# An antibody Fv against osmotically-inducible protein Y

A lysine on a helix, met by two light-chain loops in the starting model, was the landmark of this site on osmotically-inducible protein Y from Pseudomonadota. Every structure and binding outcome here came from prediction, and nothing was measured.

Target sequence: MLQRQKSEGTGGYIDDTVVTTKVKSALLADKTIKSTEISVETFKGKVQLSGFVSSSADANRAVQVTRGVAGVKSVENDMRIK

Starting Fv: VH: QVQLQESGPGLVKPSETLSLTCTVSGFSLSDSSLHWVRQAPGKGLEWLGVIYDDGNIYYNTPFTSRLTISVDTSKNQFSLKLSSVTAADTAVYYCARLGDDEEDHWGQGTLVTVSS VL: EIVLTQSPDFQSVTPKEKVTITCRASQSVLNDLHWYQQKPDQSPKLLIKHASTLESGIPSRFSGSGSGTDFTLTINSLEAEDAATYYCQQRFLAPITFGQGTKLEIK

Structure prediction before any mutation:
């Protein structure tokens, strides 16, 4: 019988699953970028964005939106322009 | 047992710098964060910023030019400096641990009055 | 930034009555909305996390509901010790923001 491992942190813990979900939701809510082609990976609050966007302005917006999510320590932009 | 305690001078003169320390105990600083919140007398709660265990910081926008948050892990201390204070900065200042899926921990708060 | 608007600002309430406080967010905060109680000269105390999860040690007369933009804190049978100011807080986006507060007094 498997038990859930990530829900048993100590106080103040950053939950990467929660952060990833919030980042994906924030990007989807932003109507100025096409978030369905952006991949989000989180490790200890450090978020990597990858995939494809239409312009550097869209990439910059995606990074700014991601940086604004509570629990995000830093953002690595690995997106490419189509 | 987790404890947070704010300390610093209770009175600061206008245009000077407000300096506070939050001393923490009872938890590991690894993968953690500390928030600063203030409350002007009779008013609501205002979030000032957060510092993460790796030193990364997010400041609330109105404070980005005046506010410095830092950590000294060797002393289990977090610090807040707010420059160029006015009477509008009179408030109770709290440090707090605000976890995603865990308990909150707040200090008792310390009143700072900005007055001549 | 996400603005949280509480209603009402103030309410005087008879003991044993049901109290309802609302919090409206200017945009969706998912379920990342939390409720605090603050008594005079005390630190805020977390009551409800993630919209509806009761914090350990909080009486069961407190409950929370809602998601997205509209949230409610309910006190099912008010007791005298519940006289306090109540705040909602969102932790979805930084800056973390609070509602303006709802002060409850006992008649």
């Amino acid at each position: 019988m498997l038990q859930r491992q990530k829900s048993e942190g100590t106080g103040g813990y950053i939950d990467d699953t929660v952060v990833t979900t919030k980042v994906k939701s924030a990007l989807l809510a932003d109507k100025t970028i096409k978030s369905t082609e952006i991949s989000v990976e989180t490790f200890k609050g450090k978020v990597q964005l990858s995939g494809f966007v239409s312009s550097s302005a869209d990439a910059n917006r995606a990074v700014q939106v991601t940086r604004g999510v509570a629990g995000v320590k830093s953002v690595e932009n690995d997106m490419r322009i189509k | 047992q987790v404890q947070l305690q704010e300390s610093g001078p209770g009175l600061v003169k206008p245009s000077e710098t407000l300096s506070l320390t939050c001393t923490v105990s009872g938890f590991s600083l690894s993968d953690s964060s500390l928030h600063w919140v203030r409350q002007a007398p009779g008013k609501g709660l205002e979030w000032l910023g957060v510092i993460y265990d790796d030193g990364n910081i997010y400041y609330n926008t109105p404070f980005t030019s005046r506010l410095t948050i830092s950590v000294d892990t060797s002393k289990n201390q977090f610090s807040l400096k707010l420059s160029s204070v006015t009477a509008a900065d009179t408030a109770v200042y709290y440090c707090a641990r605000l976890g995603d899926d865990e308990e909150d921990h707040w200090g008792q708060g310390t009143l700072v009055t900005v007055s001549s | 930034e996400i603005v949280l608007t509480q209603s009402p600002d103030f309410q005087s309430v008879t003991p044993k009555e049901k109290v309802t406080i609302t919090c409206r967010a200017s945009q969706s905060v998912l379920n990342d909305l939390h409720w605090y109680q603050q008594k005079p000269d005390q630190s805020p105390k977390l009551l409800i996390k993630h919209a509806s999860t009761l914090e350990s040690g909080i009486p069961s007369r407190f409950s929370g509901s809602g998601s997205g933009t509209d949230f409610t804190l309910t006190i099912n049978s008010l007791e005298a010790e519940d006289a306090a100011t109540y705040y909602c807080q969102q932790r979805f986006l930084a800056p973390i923001t609070f509602g303006q507060g709802t002060k409850l007094e006992i008649k």

Binder residues carry H: for the heavy chain or L: for the light chain, and target residues have no prefix. Numbering is sequential along each chain. Each variant was compared with the parent sequence, the best design up to that point.

## The heavy chain and the target's loops

The first variant combined S to F at position H:32, D to K at H:53 and E to T at H:102. H:S32 had grazed G12, H:D53 had formed a salt bridge with K73, and H:E102 had hydrogen-bonded to the backbone of G11 and G12. The variant came out far behind in the prediction, with no reliable binding pose. Placing a lysine opposite K73 plausibly turned attraction into repulsion, though any of the mutations could have contributed.

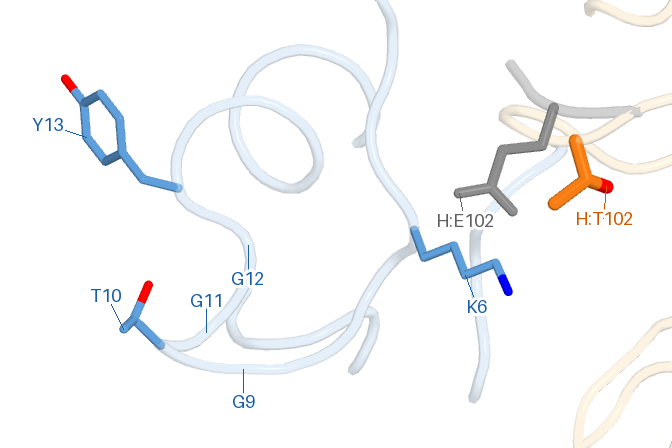
E to T at H:102 near T10, G11 and G12, with the old side chain gray, the new one orange and target residues blue. Only one of the repeated predictions is pictured each time, with dashes for its possible hydrogen bonds; the text counts only contacts that most of the models share.

Next came Y to Q at position H:52, R to W at L:91 and A to T at L:94. H:Y52 had rested against I14, G71 and K73 and hydrogen-bonded to the G71 backbone, while the backbones of L:R91 and L:A94 bonded to K22 and G68, respectively. The set was computed to be unfavorable. In a different pose, H:Q52 only brushed V72, L:W91 lay against A70, and L:T94 kept the G68 bond. Losing the tyrosine's packing was one possible cause.

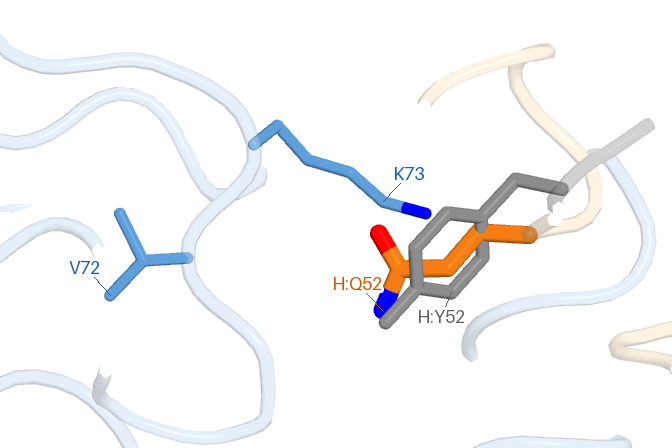
Y to Q at H:52 near V72 and K73, with the old binder laid onto the new pose.

Another variant joined S to T at position H:32, Y to A at H:58 and R to I at L:91. The first two had lightly touched G12 and R67, and the third had made the backbone bond to K22. By the model, this Fv was less likely to bind. It docked differently, with neither new heavy-chain residue in steady contact and L:I91 just reaching A70. No single mutation could be blamed.

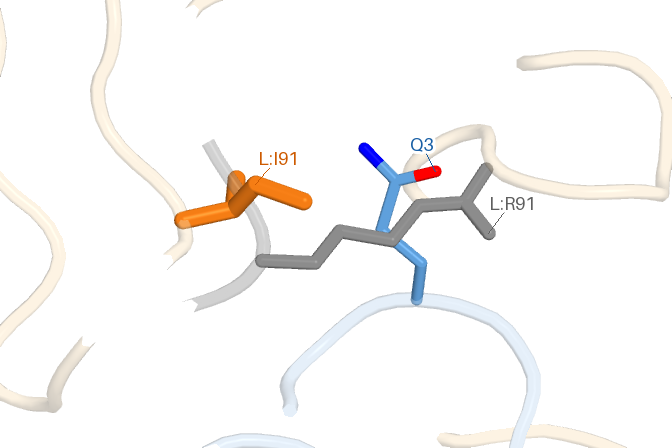
R to I at L:91, shown with target Q3.

Y to N at position H:52 changed only the ring that had covered I14, G71 and K73. The prediction put it behind. H:N52 merely skimmed V72, and L:R91 lost its K22 bond, despite new packing elsewhere on R67 and G68. Like glutamine, asparagine could offer hydrogen bonds but apparently could not replace a broad aromatic surface.

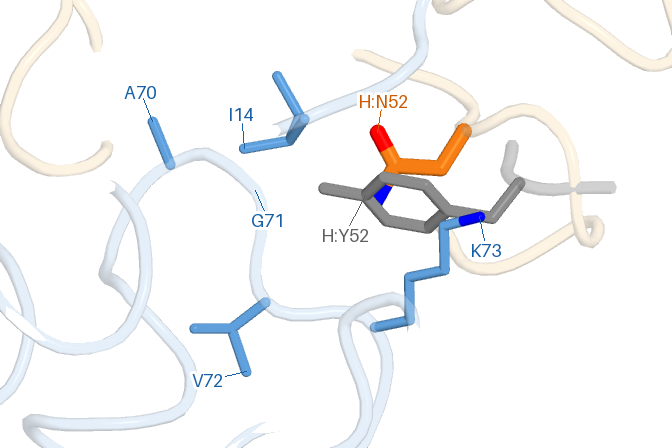
Y to N at H:52 among I14, G71, V72 and K73.

Y to H at position H:58 altered a residue in faint contact with R67. It was computed to be favorable and entered the parent sequence. The smaller, more polar ring touched R67 and V72 only lightly, so the contacts did not explain the gain.

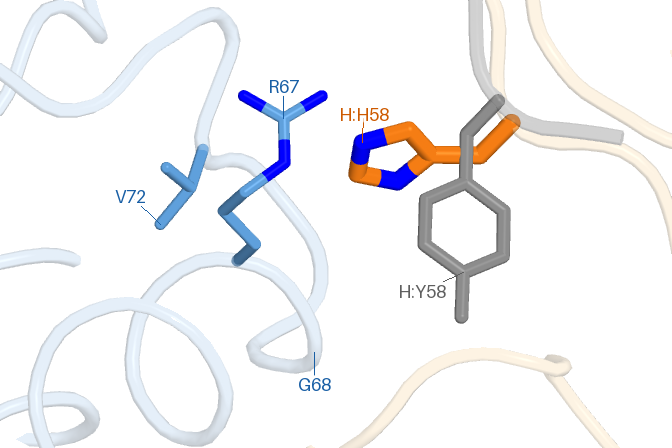
Y to H at H:58 beside R67, G68 and V72.

D to G at position H:54 removed an acid at the fringe of K46 and K73. This variant came out behind in the prediction. The pose shifted, H:G54 grazed K73 and S74, and H:D31 and H:Y52 lost packing on K44 and V72, respectively. The aspartate may have supplied a loose attraction to the lysines, or glycine may have made the loop too flexible.

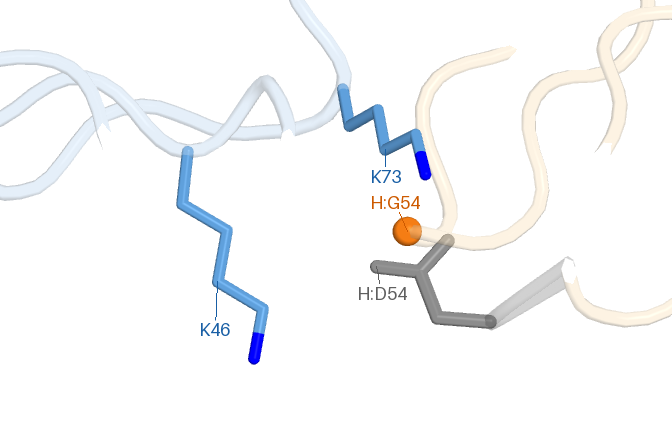
D to G at H:54 near K46 and K73.

## The helix face and its flanks

D to K at position H:100 was tried with L to D at L:30 and L to Y at L:93. H:D100 had bonded to the D15 backbone, L:L30 had lain across K22 and S25, and L:L93 had rested on V69. Binding became less likely, by the model. H:K100 and L:D30 made only glancing contacts, with E8 and S25, while L:Y93 covered A26 and V69. The shifted pose also cost H:Y52 its hold on G71, and these losses probably outweighed the added packing.

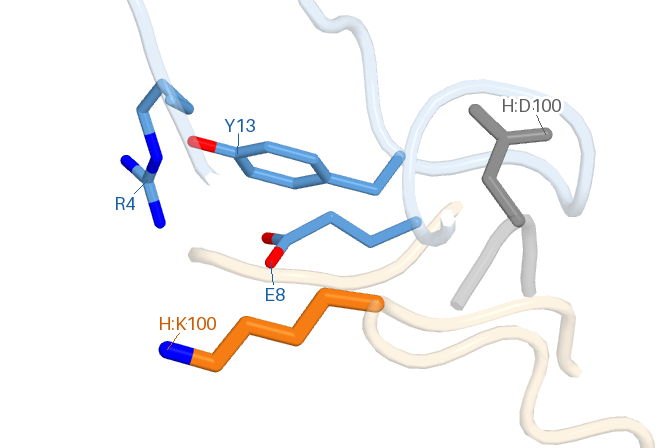
D to K at H:100 near R4, E8 and Y13, with the old binder laid onto the new pose.

F to T at position L:92 replaced a ring that had spanned K22, S25 and A26. The mutation was computed to be strongly unfavorable. L:T92 retained the position's backbone hydrogen bond with A70 but packed only against K22. Since that bond survived, the cost most likely came from covering less of the helix.

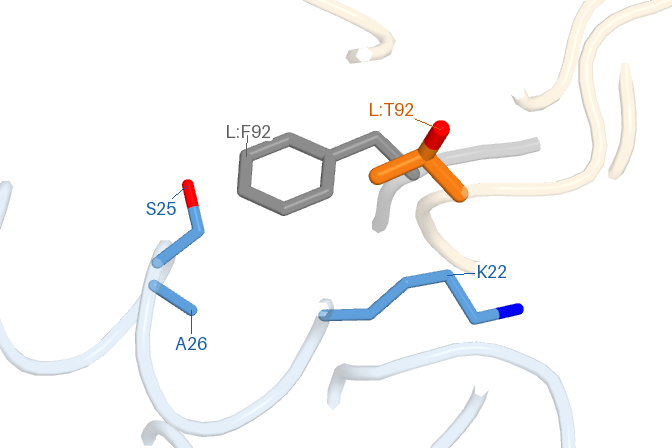
F to T at L:92 against K22, S25 and A26.

D to H at position H:53 changed the salt-bridge partner of K73, this time alone. The variant fell far behind in the prediction, and the model could not place it with confidence. Histidine is mostly uncharged at neutral pH, which suggested that a negative charge here helped anchor the Fv.

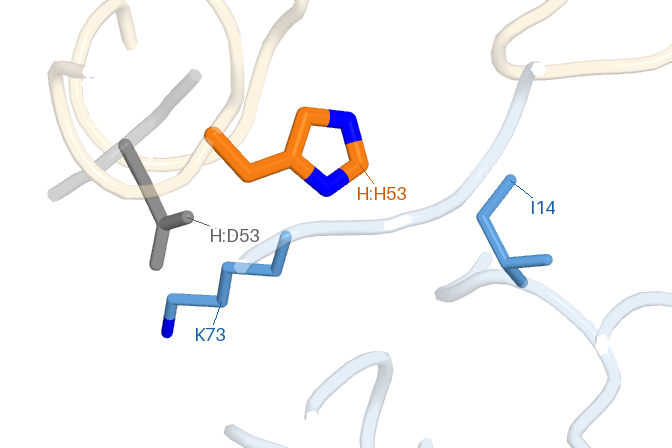
D to H at H:53 near I14 and K73.

The next variant carried D to E at position H:100, D to Y at H:101 and F to L at L:92. Both aspartates had sat by D15, with H:D101 also salt-bridged to R4, and L:F92 had covered the helix. By the model, it was much less likely to bind. H:E100 reached K22 for a salt bridge and both new heavy-chain residues met V18, but L:L92 no longer packed against S25 or A26. That loss echoed the threonine variant, although the heavy-chain mutations could have shared the blame.

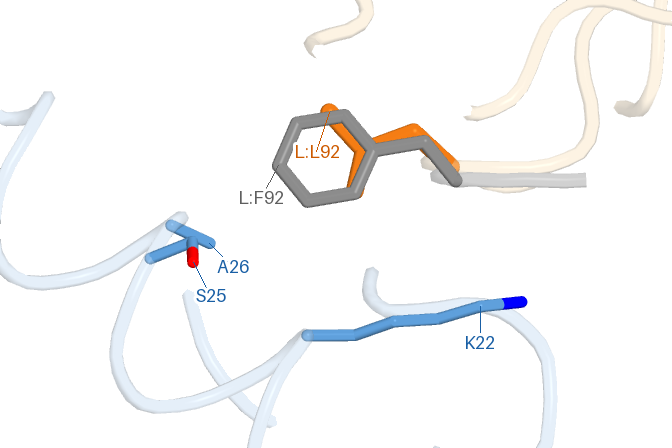
F to L at L:92 against K22, S25 and A26.

I to Y at position L:96 enlarged a residue that had hardly reached A70. The computed effect was strongly unfavorable. L:Y96 pressed on A70, but the pose shifted and H:Y52 lost both its I14 packing and its G71 bond. The extra bulk seemed to lever the heavy chain out of place.

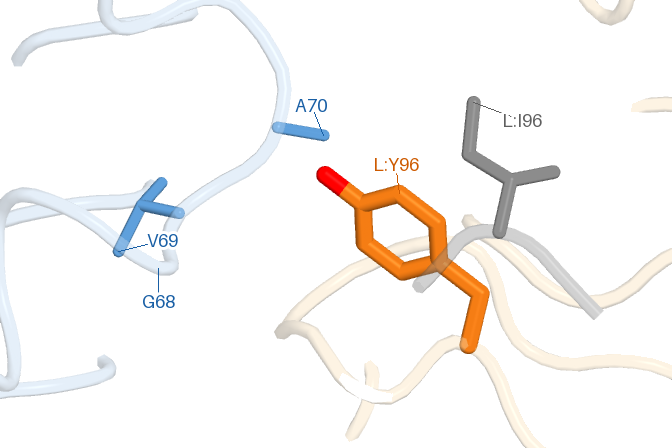
I to Y at L:96 beside G68, V69 and A70.

Y to N at position H:52, D to T at H:53 and F to R at L:92 together changed the ring on G71, the acid at K73 and the ring on the helix. This combination came out far behind in the prediction. No dependable pose emerged, consistent with the earlier cost of mutating each position singly.

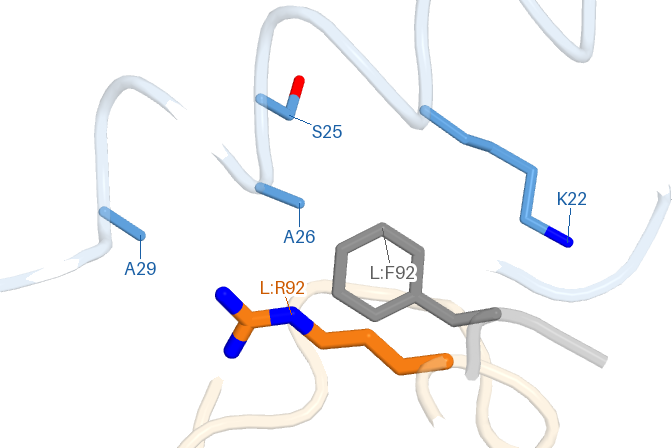
F to R at L:92 near K22, S25, A26 and A29.

L to W at position L:93 put a large ring where leucine had rested on V69. The model rated it less likely to bind. L:W93 spread over A26, G68 and V69, but H:D100 lost its D15 bond and H:Y52 its V72 packing. As in the variant with tyrosine here, local gains accompanied heavy-chain losses, hinting that bulk disturbed the overall fit.

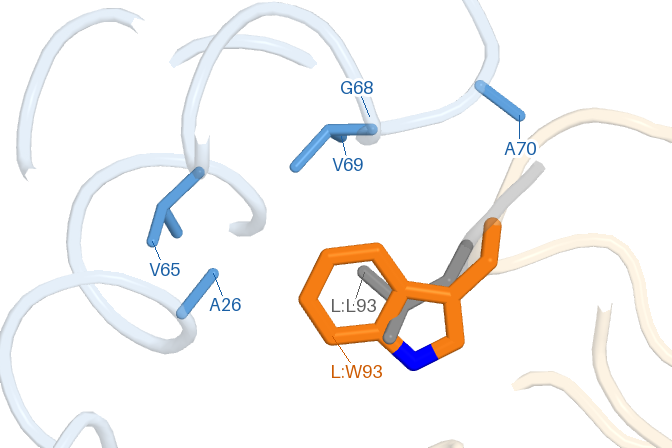
L to W at L:93 among A26, G68 and V69.

## The Y13–I14 stretch and the surroundings of K22

D to N at position H:31 neutralized a residue that had leaned on K44. It came out ahead in the prediction and joined H:H58 in the parent sequence. H:N31 kept the K44 contact and added hydrogen bonds to the I14 backbone and to K73. An amide can donate as well as accept hydrogen bonds, which may have suited this spot.

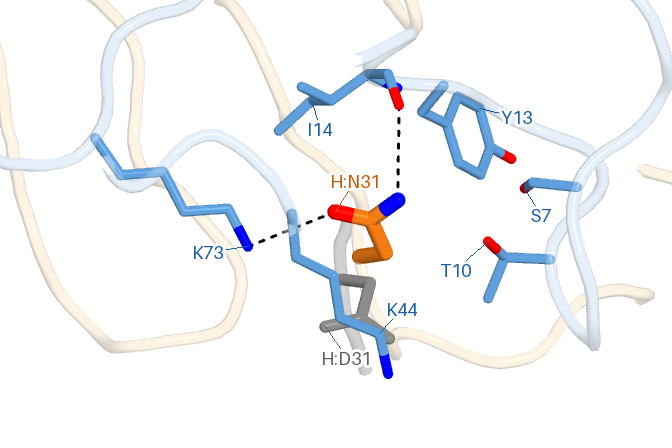
D to N at H:31 near I14, K44 and K73.

D to Y at position H:54 was combined with S to M at L:52 and R to F at L:91. H:D54 had skirted K46 and K73, L:S52 had made no steady contact, and L:R91 had bonded to K22 through its backbone. The result was computed to be highly unfavorable. H:Y54 met S74, L:M52 still lacked a steady contact, and L:F91 kept the K22 bond while nestling among Y13, I14, A70 and G71. However, the pose moved and H:N31 lost its I14 bond and K44 packing, so the new rings may have displaced more useful contacts.

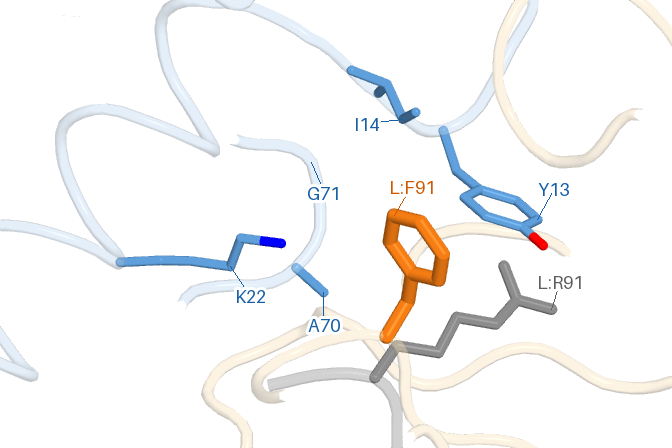
R to F at L:91 among Y13, I14, K22, A70 and G71.

Another variant brought N to D at position H:31, L to I at H:98 and D to E at L:32. H:N31 had engaged I14, K44 and K73, H:L98 had lacked steady contact, and L:D32 had formed a salt bridge with K22. By the model, it was more likely to bind, and it became the parent sequence. In a shifted pose, H:D31 and H:I98 only brushed Y13, while L:E32 kept the salt bridge and also packed along K22. L:F92 gained packing on S25. Glutamate's longer reach was a plausible but unisolated explanation, and the H:N31 bonds appeared dispensable in this setting.

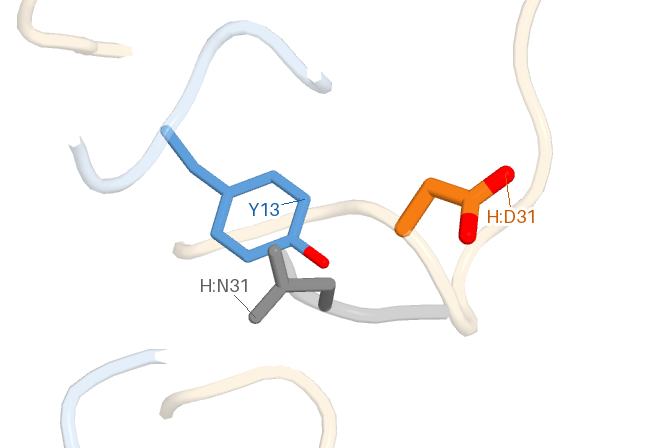
N to D at H:31 beside Y13, with the old binder laid onto the new pose.

H to Y at position H:58 came with I to L at H:98 and R to N at L:91. H:H58 had lightly touched R67, V72 and K73, H:I98 had grazed Y13, and L:R91 had held its backbone bond to K22. The prediction left this variant far behind. H:Y58 bonded to the V72 and K73 backbone, H:L98 had no steady contact, and L:N91 kept the K22 bond. Elsewhere, L:E32 lost its salt bridge and H:D100 its grip on D15, which may have accounted for the decline.

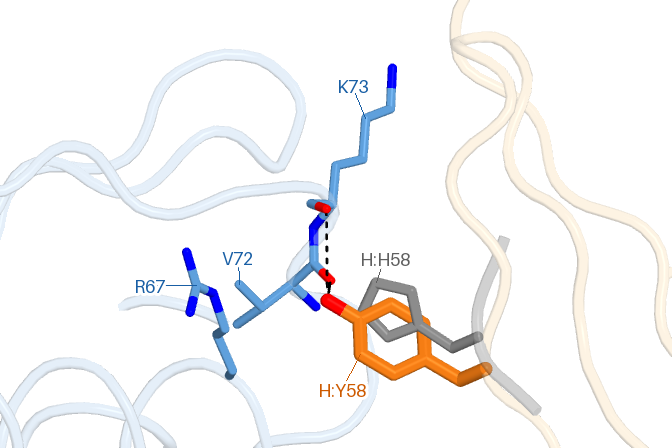
H to Y at H:58 near R67, V72 and K73.

F to S at position L:92 exchanged the ring over K22, S25 and A26 for a small polar group. It was computed to be very unfavorable. L:S92 kept only the backbone bond with A70, again pointing to the importance of side-chain packing on the helix.

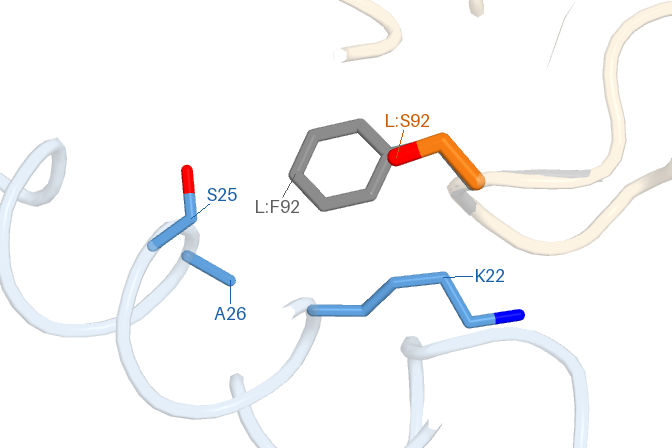
F to S at L:92 against K22, S25 and A26.

## The whole interface

The best design overall was: VH: QVQLQESGPGLVKPSETLSLTCTVSGFSLSDSSLHWVRQAPGKGLEWLGVIYDDGNIHYNTPFTSRLTISVDTSKNQFSLKLSSVTAADTAVYYCARIGDDEEDHWGQGTLVTVSS VL: EIVLTQSPDFQSVTPKEKVTITCRASQSVLNELHWYQQKPDQSPKLLIKHASTLESGIPSRFSGSGSGTDFTLTINSLEAEDAATYYCQQRFLAPITFGQGTKLEIK

It differed from the start by Y to H at position H:58, L to I at H:98 and D to E at L:32, with H:31 back at aspartate. It came out far ahead of the starting Fv in the prediction, and its interface was modelled with confidence.

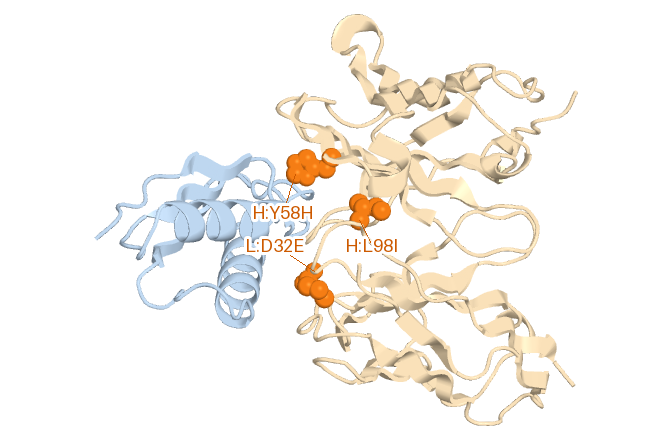
The final complex, with the target pale blue, the binder pale orange and side chains that differ from the start as orange spheres.

The predictions favored a binder built around phenylalanine at L:92 across K22, S25 and A26, tyrosine at H:52 against I14 and G71, and aspartate at H:53 paired with K73. Single mutations supported each of these, along with histidine over tyrosine at H:58 and aspartate over glycine at H:54. Glutamate at L:32 facing K22, aspartate at H:100 by the D15 backbone and arginine at L:91 were favored only on the evidence of combined mutations.

The model disfavored replacing the rings at H:52 or L:92 with smaller polar groups, removing the acid opposite K73, and putting large aromatics at L:93 or L:96. Those bulky residues gained local contacts, but the predictions preferred moderate aliphatic side chains that left both chains seated on the target.